Q: The target is the ryanodine receptor Ryr from Bacteroidales, possibly a single domain of it: MTKTKYEPHPVDTSDISLPAELTPLIDDMCRNVHEVWAATRIAQGWTYGARRDDAAKHHPCLVPYDDLTDEEREFDRNTSLETIKLILKLGFKINKG

The starting binder is a nanobody: DVQLVESGGGVVQPGGSLRLSCVASGYTVSTYDNGWYRQAPGKEREKVAHIERGGSTYYADSAKGRFTISRDESKNTVYLQMNSLRPEDTAAYYCRAWDTDEKESYWGQGTLVTVSS

Computed backbone of the complex, before any changes:
């Protein structure tokens, strides 16, 4: 019996608009997404290098969040937006307590 | 292996339209976020349009209502439709793909758009 080929189907969040009041939340999330990613890479033996080099375990984003360029911070923003939009799509509301 | 090649730039009059194309190879356009940036002489590069891998789109305030980002998976191409062009839209336009999981980005070489009367 041949297994069916796996075909991922992420939830479609294209109809979700991000409420403007969540902008400070996104900023905080971006910083923490970076810190978690960097901590994991450092624990795996990675260090800073101007270009990514998998053999040498160098990555240009292994710097403090505030030293990232705007273009580099967009990775963290992309990750954060995917999560928040899913929460909103699933019918939850996000309020600061 | 990822390559992005822009085309469709040129010289147009104010009020004109252009469609920029970004042909991708080495990945499927729906698996990364894609965007268009522009850089005018003496200015910093700015994002003008973004399409998430899930399909959501975002635009800079200067582009809203005039520019439309889209993609065509069958041609593995990302587009920027630019309408109602203004002299301040004159810039080199760059396509970008984000590999968010690996924190890698890929850029095209750029295509020049000149809007002059």

Where do they meet?

A: Mainly along a target helix running through Glu71 to Lys85, where acidic residues surround Phe75 and Asn78. The target's Thr13, Trp37, Arg41, Arg52 and His59 also contribute. The nanobody uses all three CDR loops and part of its framework. Numbering is sequential along each chain, not by an antibody scheme. All the structures and outcomes here are computed predictions about the interface, not measurements.

Q: In what direction, if any, would threonine in place of the binder's Ser105 move binding?

A: Downward, by prediction. Ser105, in CDR3, only grazes the target's Phe75. The mutant yields no reliable bound structure, so contacts cannot explain the loss.

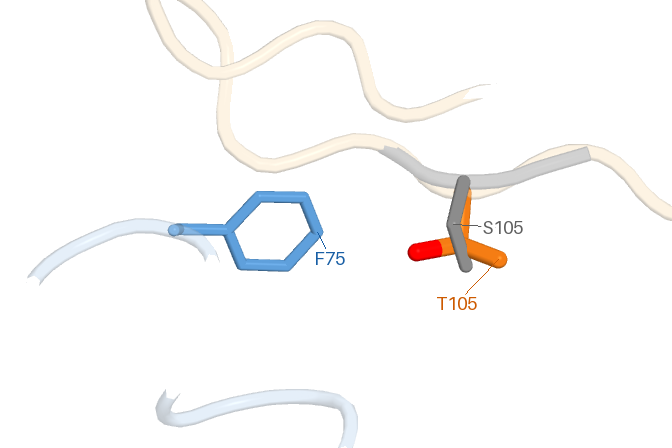
Threonine in place of Ser105 near target Phe75, with the old side chain gray, the new one orange and the target's residues blue. Dashes in these pictures mark polar contacts in a single prediction; a bond that most other predictions lack is treated as absent in the text.

Q: Evaluate leucine in place of Arg96: better binder, worse binder, or equivalent?

A: A worse binder, as modelled. Arg96 in CDR3 forms a salt bridge with the target's Glu74 and a hydrogen bond to the backbone of Glu71. A leucine side chain can do neither, which plausibly accounts for the loss, though the mutant's placement is uncertain.

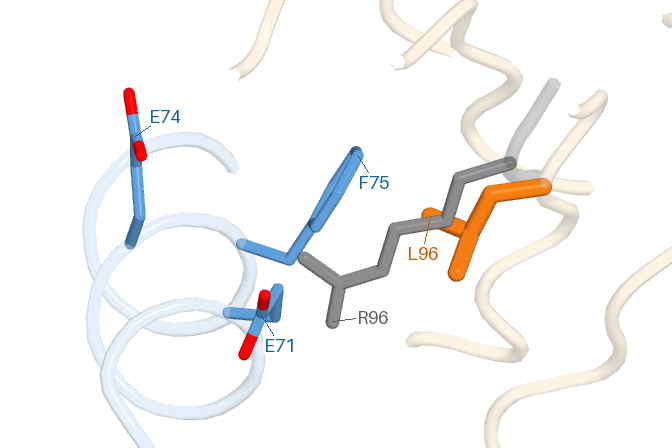
Leucine in place of Arg96, with target Glu71, Glu74 and Phe75.

Q: Is this binder improved by asparagine in place of Ser105?

A: It appears not; predicted binding worsens. No trustworthy complex emerges to show what becomes of the light contact with target Phe75. Threonine and asparagine are both larger than serine, so room may be limited.

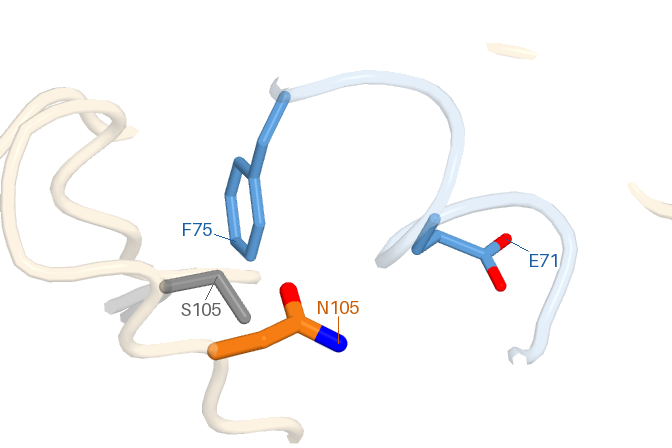
Asparagine in place of Ser105, with target Glu71 and Phe75.

Q: Would you expect tyrosine in place of Lys103, with aspartate in place of Glu104, to destabilise the complex?

A: Yes, it is predicted to be less stable. In CDR3, Lys103 lies against the target's Trp37 and Phe75 and pairs with Asp76, while Glu104 rests on target Arg52 and forms a salt bridge with it. Tyrosine removes a charge and aspartate shortens the reach, but the mutant cannot be placed confidently, and neither edit can be blamed alone.

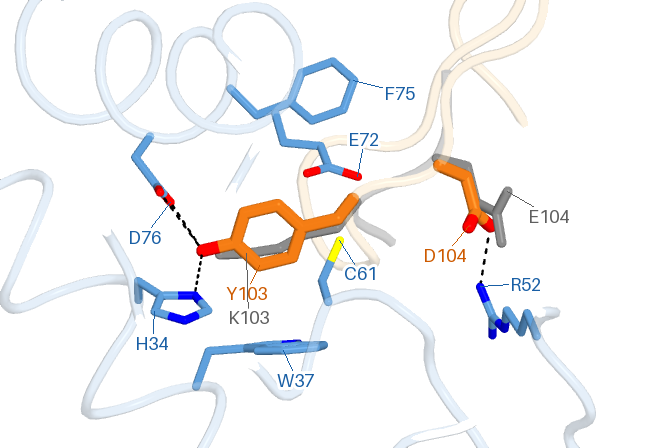
Tyrosine in place of Lys103 and aspartate in place of Glu104, with target residues including Trp37, Arg52, Phe75 and Asp76.

Q: Does leucine in place of the binder's Glu52 compromise binding relative to the incumbent, still the starting design?

A: No, it is a predicted improvement and becomes the incumbent. This CDR2 position trades a salt bridge with target Lys85 for packing against Asn78 and Glu82. The binder's Tyr37 and His50 now pack against target Glu74 while Trp98 stops doing so, and target Glu82 gains a hydrogen bond from Ser56 but loses its salt bridge with Arg53. A nonpolar side chain probably sits more easily beside Glu82 than another acid does.

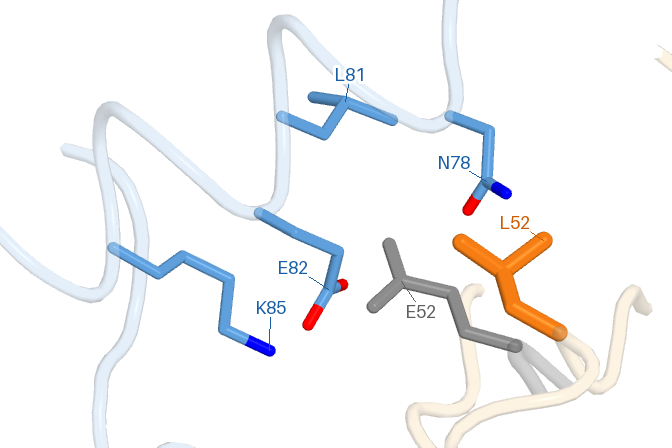
Leucine in place of Glu52, with target Asn78, Leu81, Glu82 and Lys85.

Q: Which way, if any, would methionine in place of Trp98 and aspartate in place of Thr100 move binding?

A: Upward, in the prediction, and both CDR3 edits are kept. Met98 covers target Phe75 as tryptophan does. Thr100 only brushes target Phe75 and Asn78 in the incumbent, whereas Asp100 packs against both and hydrogen-bonds to Asn78, which the binder's Asp33 now also leans on. The binder's Tyr37 lets go of target Glu74, and its Tyr58 loses a hydrogen bond to Glu82. A closer fit around Asn78 may outweigh those losses, but the credit belongs to the pair.

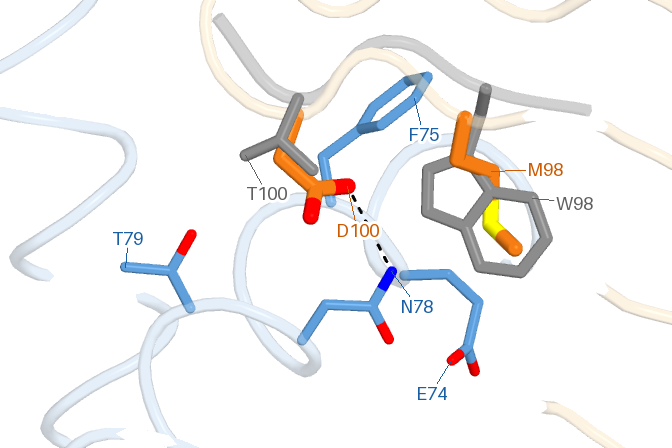
Methionine in place of Trp98 and aspartate in place of Thr100, with target Glu74, Phe75, Asn78 and Thr79.

Q: Evaluate aspartate in place of Glu102: better, worse, or equivalent?

A: Equivalent, as computed, so the incumbent stays. Either acid at this CDR3 position bridges the target's Arg41 and Arg52 and keeps a backbone hydrogen bond to His59. Aspartate exchanges a backbone hydrogen bond to Arg52 for packing, apparently an even trade.

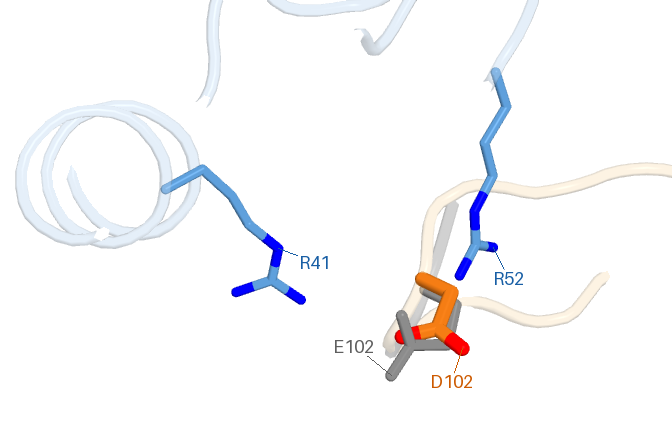
Aspartate in place of Glu102, with target Arg41 and Arg52.

Q: Is the binder improved by leucine in place of Glu104?

A: It appears not; predicted binding becomes far worse, with no dependable bound arrangement. Leucine cannot reproduce the salt bridge to target Arg52, which suggests that this arginine needs a polar partner here.

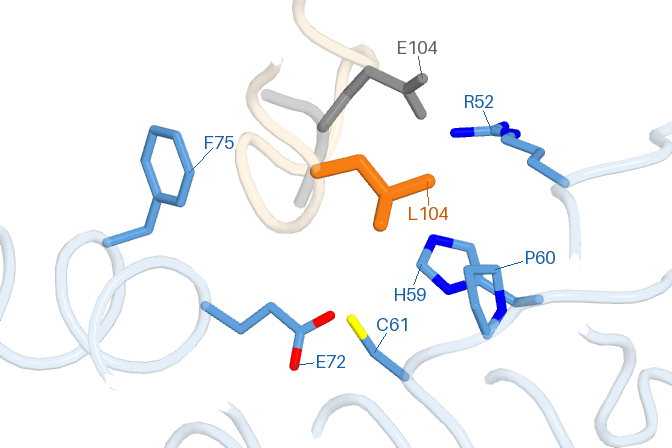
Leucine in place of Glu104, with target residues including Arg52, His59 and Phe75.

Q: Would you expect arginine in place of Asp101 to destabilise the complex?

A: No, modelled stability stays about the same, and the edit is not kept. Asp101 in CDR3 scarcely reaches the target's Trp37 and Arg41. Arg101 hydrogen-bonds to Trp37 through its own backbone, so the charge reversal probably matters little because neither side chain is much engaged.

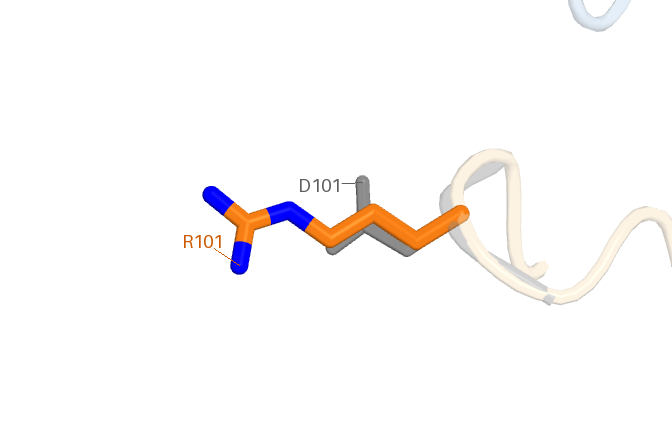
Arginine in place of Asp101, with no target residue close enough to be drawn.

Q: Does aspartate in place of Tyr58 compromise binding relative to the incumbent?

A: No, predicted binding improves, and the edit carries forward. Tyr58 in CDR2 lies against the target's Leu81 and Lys85 and hydrogen-bonds to the lysine. Asp58 keeps the Leu81 contact and forms a salt bridge with target Arg77, which seems to outweigh approaching the like-charged Glu74. New hydrogen bonds also link the binder's His50 to Asn78, its Gly54 backbone to Glu82 and its Thr57 backbone to Lys85.

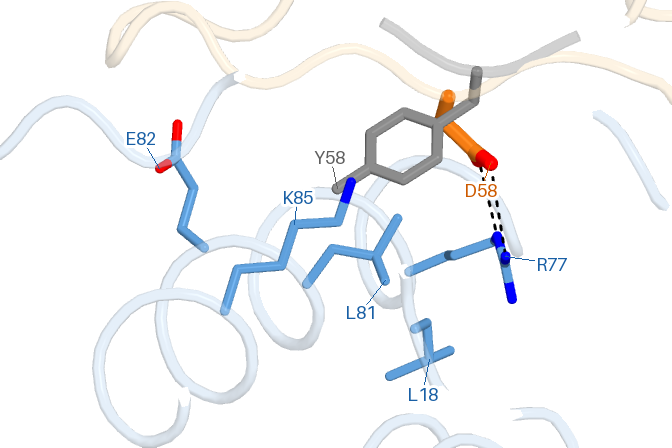
Aspartate in place of Tyr58, with target residues including Arg77, Leu81 and Lys85.

Q: In what direction, if any, would proline in place of Asp33 move binding?

A: Upward, as modelled, making this mutant the incumbent. Both residues at this CDR1 position rest on target Asn78, but proline removes a negative charge near target Glu82, which likely relieves repulsion. In CDR2, Leu52 reaches target Leu81, the Arg53 backbone hydrogen-bonds to Glu82, and Gly54 bonds backbone to backbone with target Thr13, although Ser56 loses its hydrogen bond to that threonine.

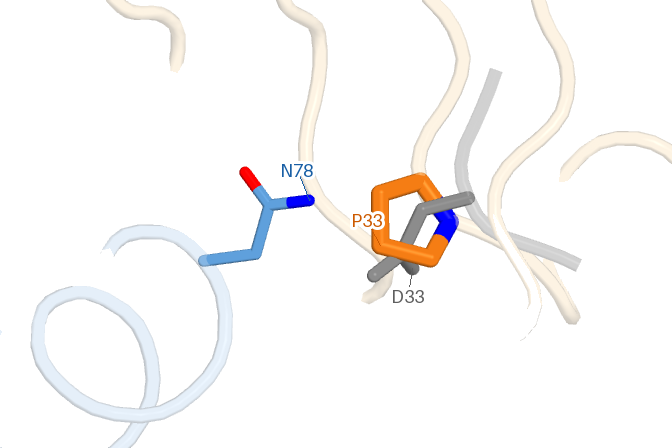
Proline in place of Asp33, with target Asn78.

Q: Evaluate tyrosine in place of Asp100: better binder, worse binder, or equivalent?

A: A worse binder, by prediction. Tyrosine still touches target Phe75, but leaves Asn78 to lie against Thr79 and Glu82, hydrogen-bonding to the latter. The binder's Arg53 gains packing on Glu82, while Gly54 loses its bond there and Ser56 its packing on target Thr13. The new contacts apparently fail to replace the hold on Asn78 and the lost CDR2 contacts.

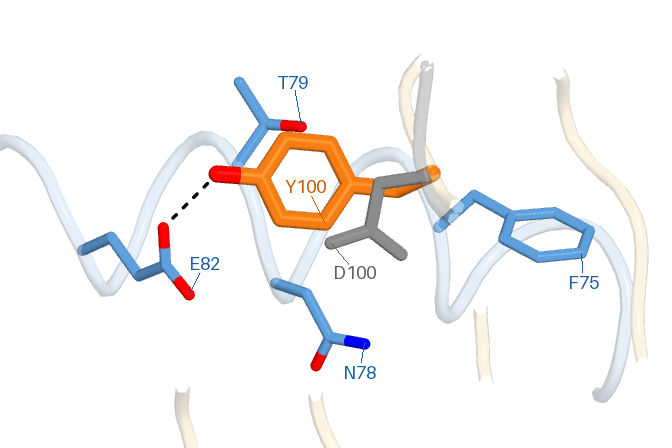
Tyrosine in place of Asp100, with target Phe75, Asn78, Thr79 and Glu82.

Q: Is the present incumbent improved by aspartate in place of Glu102?

A: It appears not; predicted binding hardly changes, and Glu102 stays. As before, the shorter acid keeps the salt bridges to target Arg41 and Arg52, so charge seems to matter more than length.

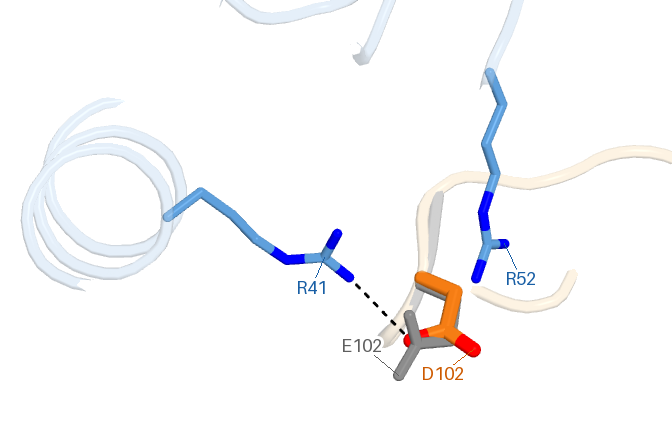
Aspartate in place of Glu102, beside target Arg41 and Arg52.

Q: Would you expect leucine in place of Asp99, with glutamine in place of Ser105, to destabilise the complex?

A: Yes, a less stable complex is expected. Position 99 in CDR3 only skims target Phe75 either way. Gln105 packs against Phe75 and the binder's Lys103 gains contact with target His59, but Glu102 loses its salt bridge to target Arg41. That loss may be the cost, though it cannot be assigned to either edit.

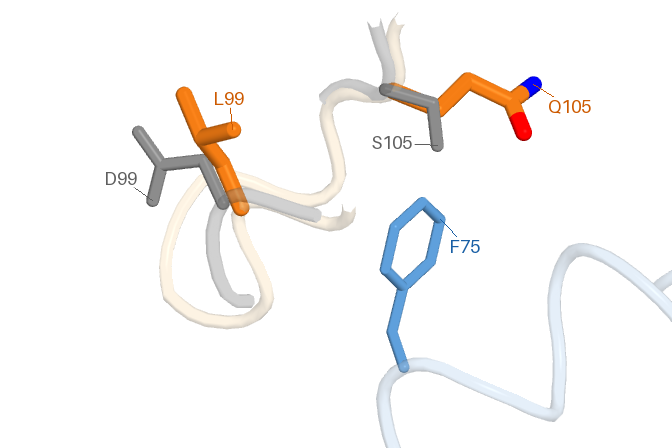
Leucine in place of Asp99 and glutamine in place of Ser105, with target Phe75.

Q: Does threonine in place of Gly55 compromise binding relative to the incumbent?

A: Yes, it compromises predicted binding. Gly55 in CDR2 makes only faint contact with the target's Thr13 and Ser14. Threonine hydrogen-bonds to target Asp12 and the Thr13 backbone, and the binder's Ser56 regains its bond to Thr13. However, Gly54 loses its backbone bonds to Thr13, and Leu52 comes off target Leu81. Glycine may permit a loop shape worth more than the added bonds.

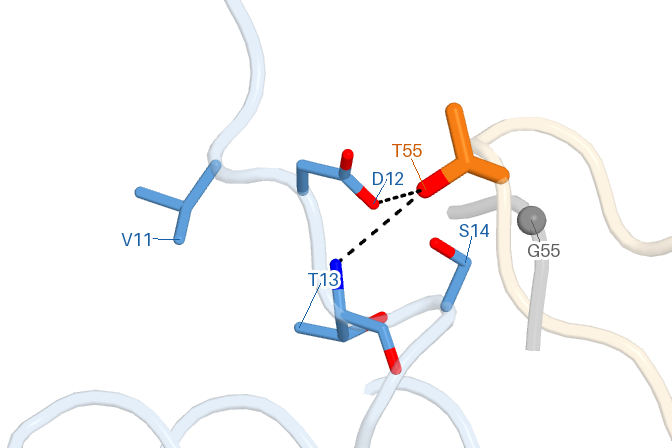
Threonine in place of Gly55, with target Val11, Asp12, Thr13 and Ser14.

Q: Which way, if any, would asparagine in place of Asp100 and threonine in place of Glu104 move binding?

A: Neither way; computed binding stays about level, and the incumbent remains. Asn100 keeps the packing on target Phe75 and the hydrogen bond to Asn78, adding bonds to Thr79 and the Phe75 backbone. Thr104 holds target Arg52 by a hydrogen bond instead of a salt bridge. Target Glu82 gains packing from the binder's Arg53 but loses its bond to Gly54. Both edits may be neutral, or they may offset each other.

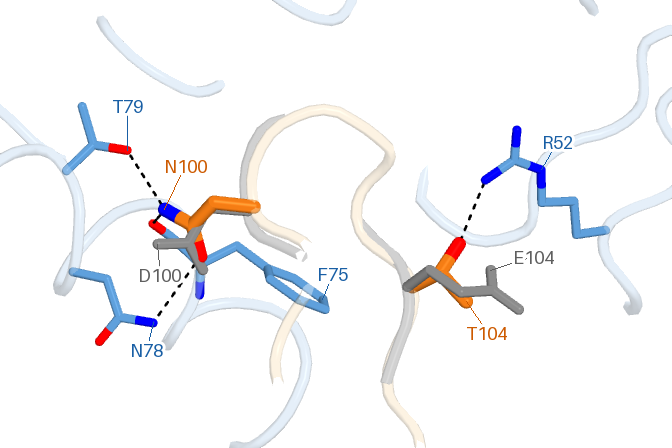
Asparagine in place of Asp100 and threonine in place of Glu104, with target Arg52, Phe75, Asn78 and Thr79.

Q: Which design is best overall?

A: The one carrying Pro33, Leu52, Asp58, Met98 and Asp100, which has a confidently modelled interface and is predicted to bind far better than the start: DVQLVESGGGVVQPGGSLRLSCVASGYTVSTYPNGWYRQAPGKEREKVAHILRGGSTDYADSAKGRFTISRDESKNTVYLQMNSLRPEDTAAYYCRAMDDDEKESYWGQGTLVTVSS

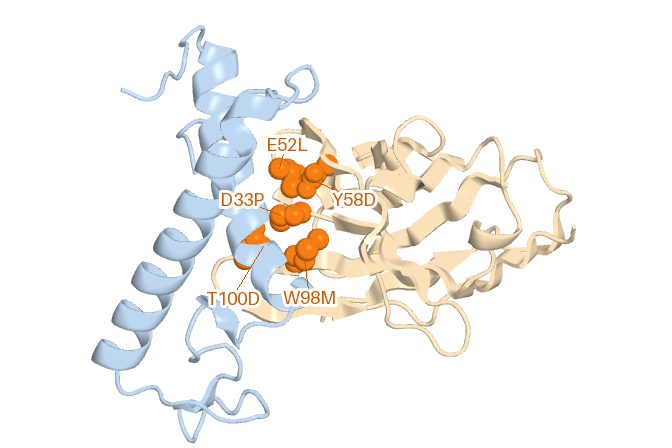
The whole final complex, target pale blue and binder pale orange, with side chains that differ from the start as orange spheres.

Q: What does this target want from a binder?

A: The predictions favor matching its charges patch by patch. The binder's Arg45, Lys47, Arg53 and Lys103 pair with target Glu71, Glu74, Glu82 and Asp76 respectively, and Arg96 also holds Glu71. The target's arginines suit aspartate at binder position 58, either acid at 102, and glutamate at 104, where threonine is tolerated alongside Asn100.

Around target Asn78, Leu81 and Glu82, they favor nonpolar Pro33 and Leu52 over acids. At target Phe75 and Asn78, they favor Met98 together with a compact polar residue at 100 that hydrogen-bonds to Asn78.

They disfavor leucine at binder positions 96 and 104, tyrosine at 100, and the larger side chains tried at Gly55 and Ser105. New contacts seem a poor bargain when they cost CDR2 its backbone hold on the target's Thr13.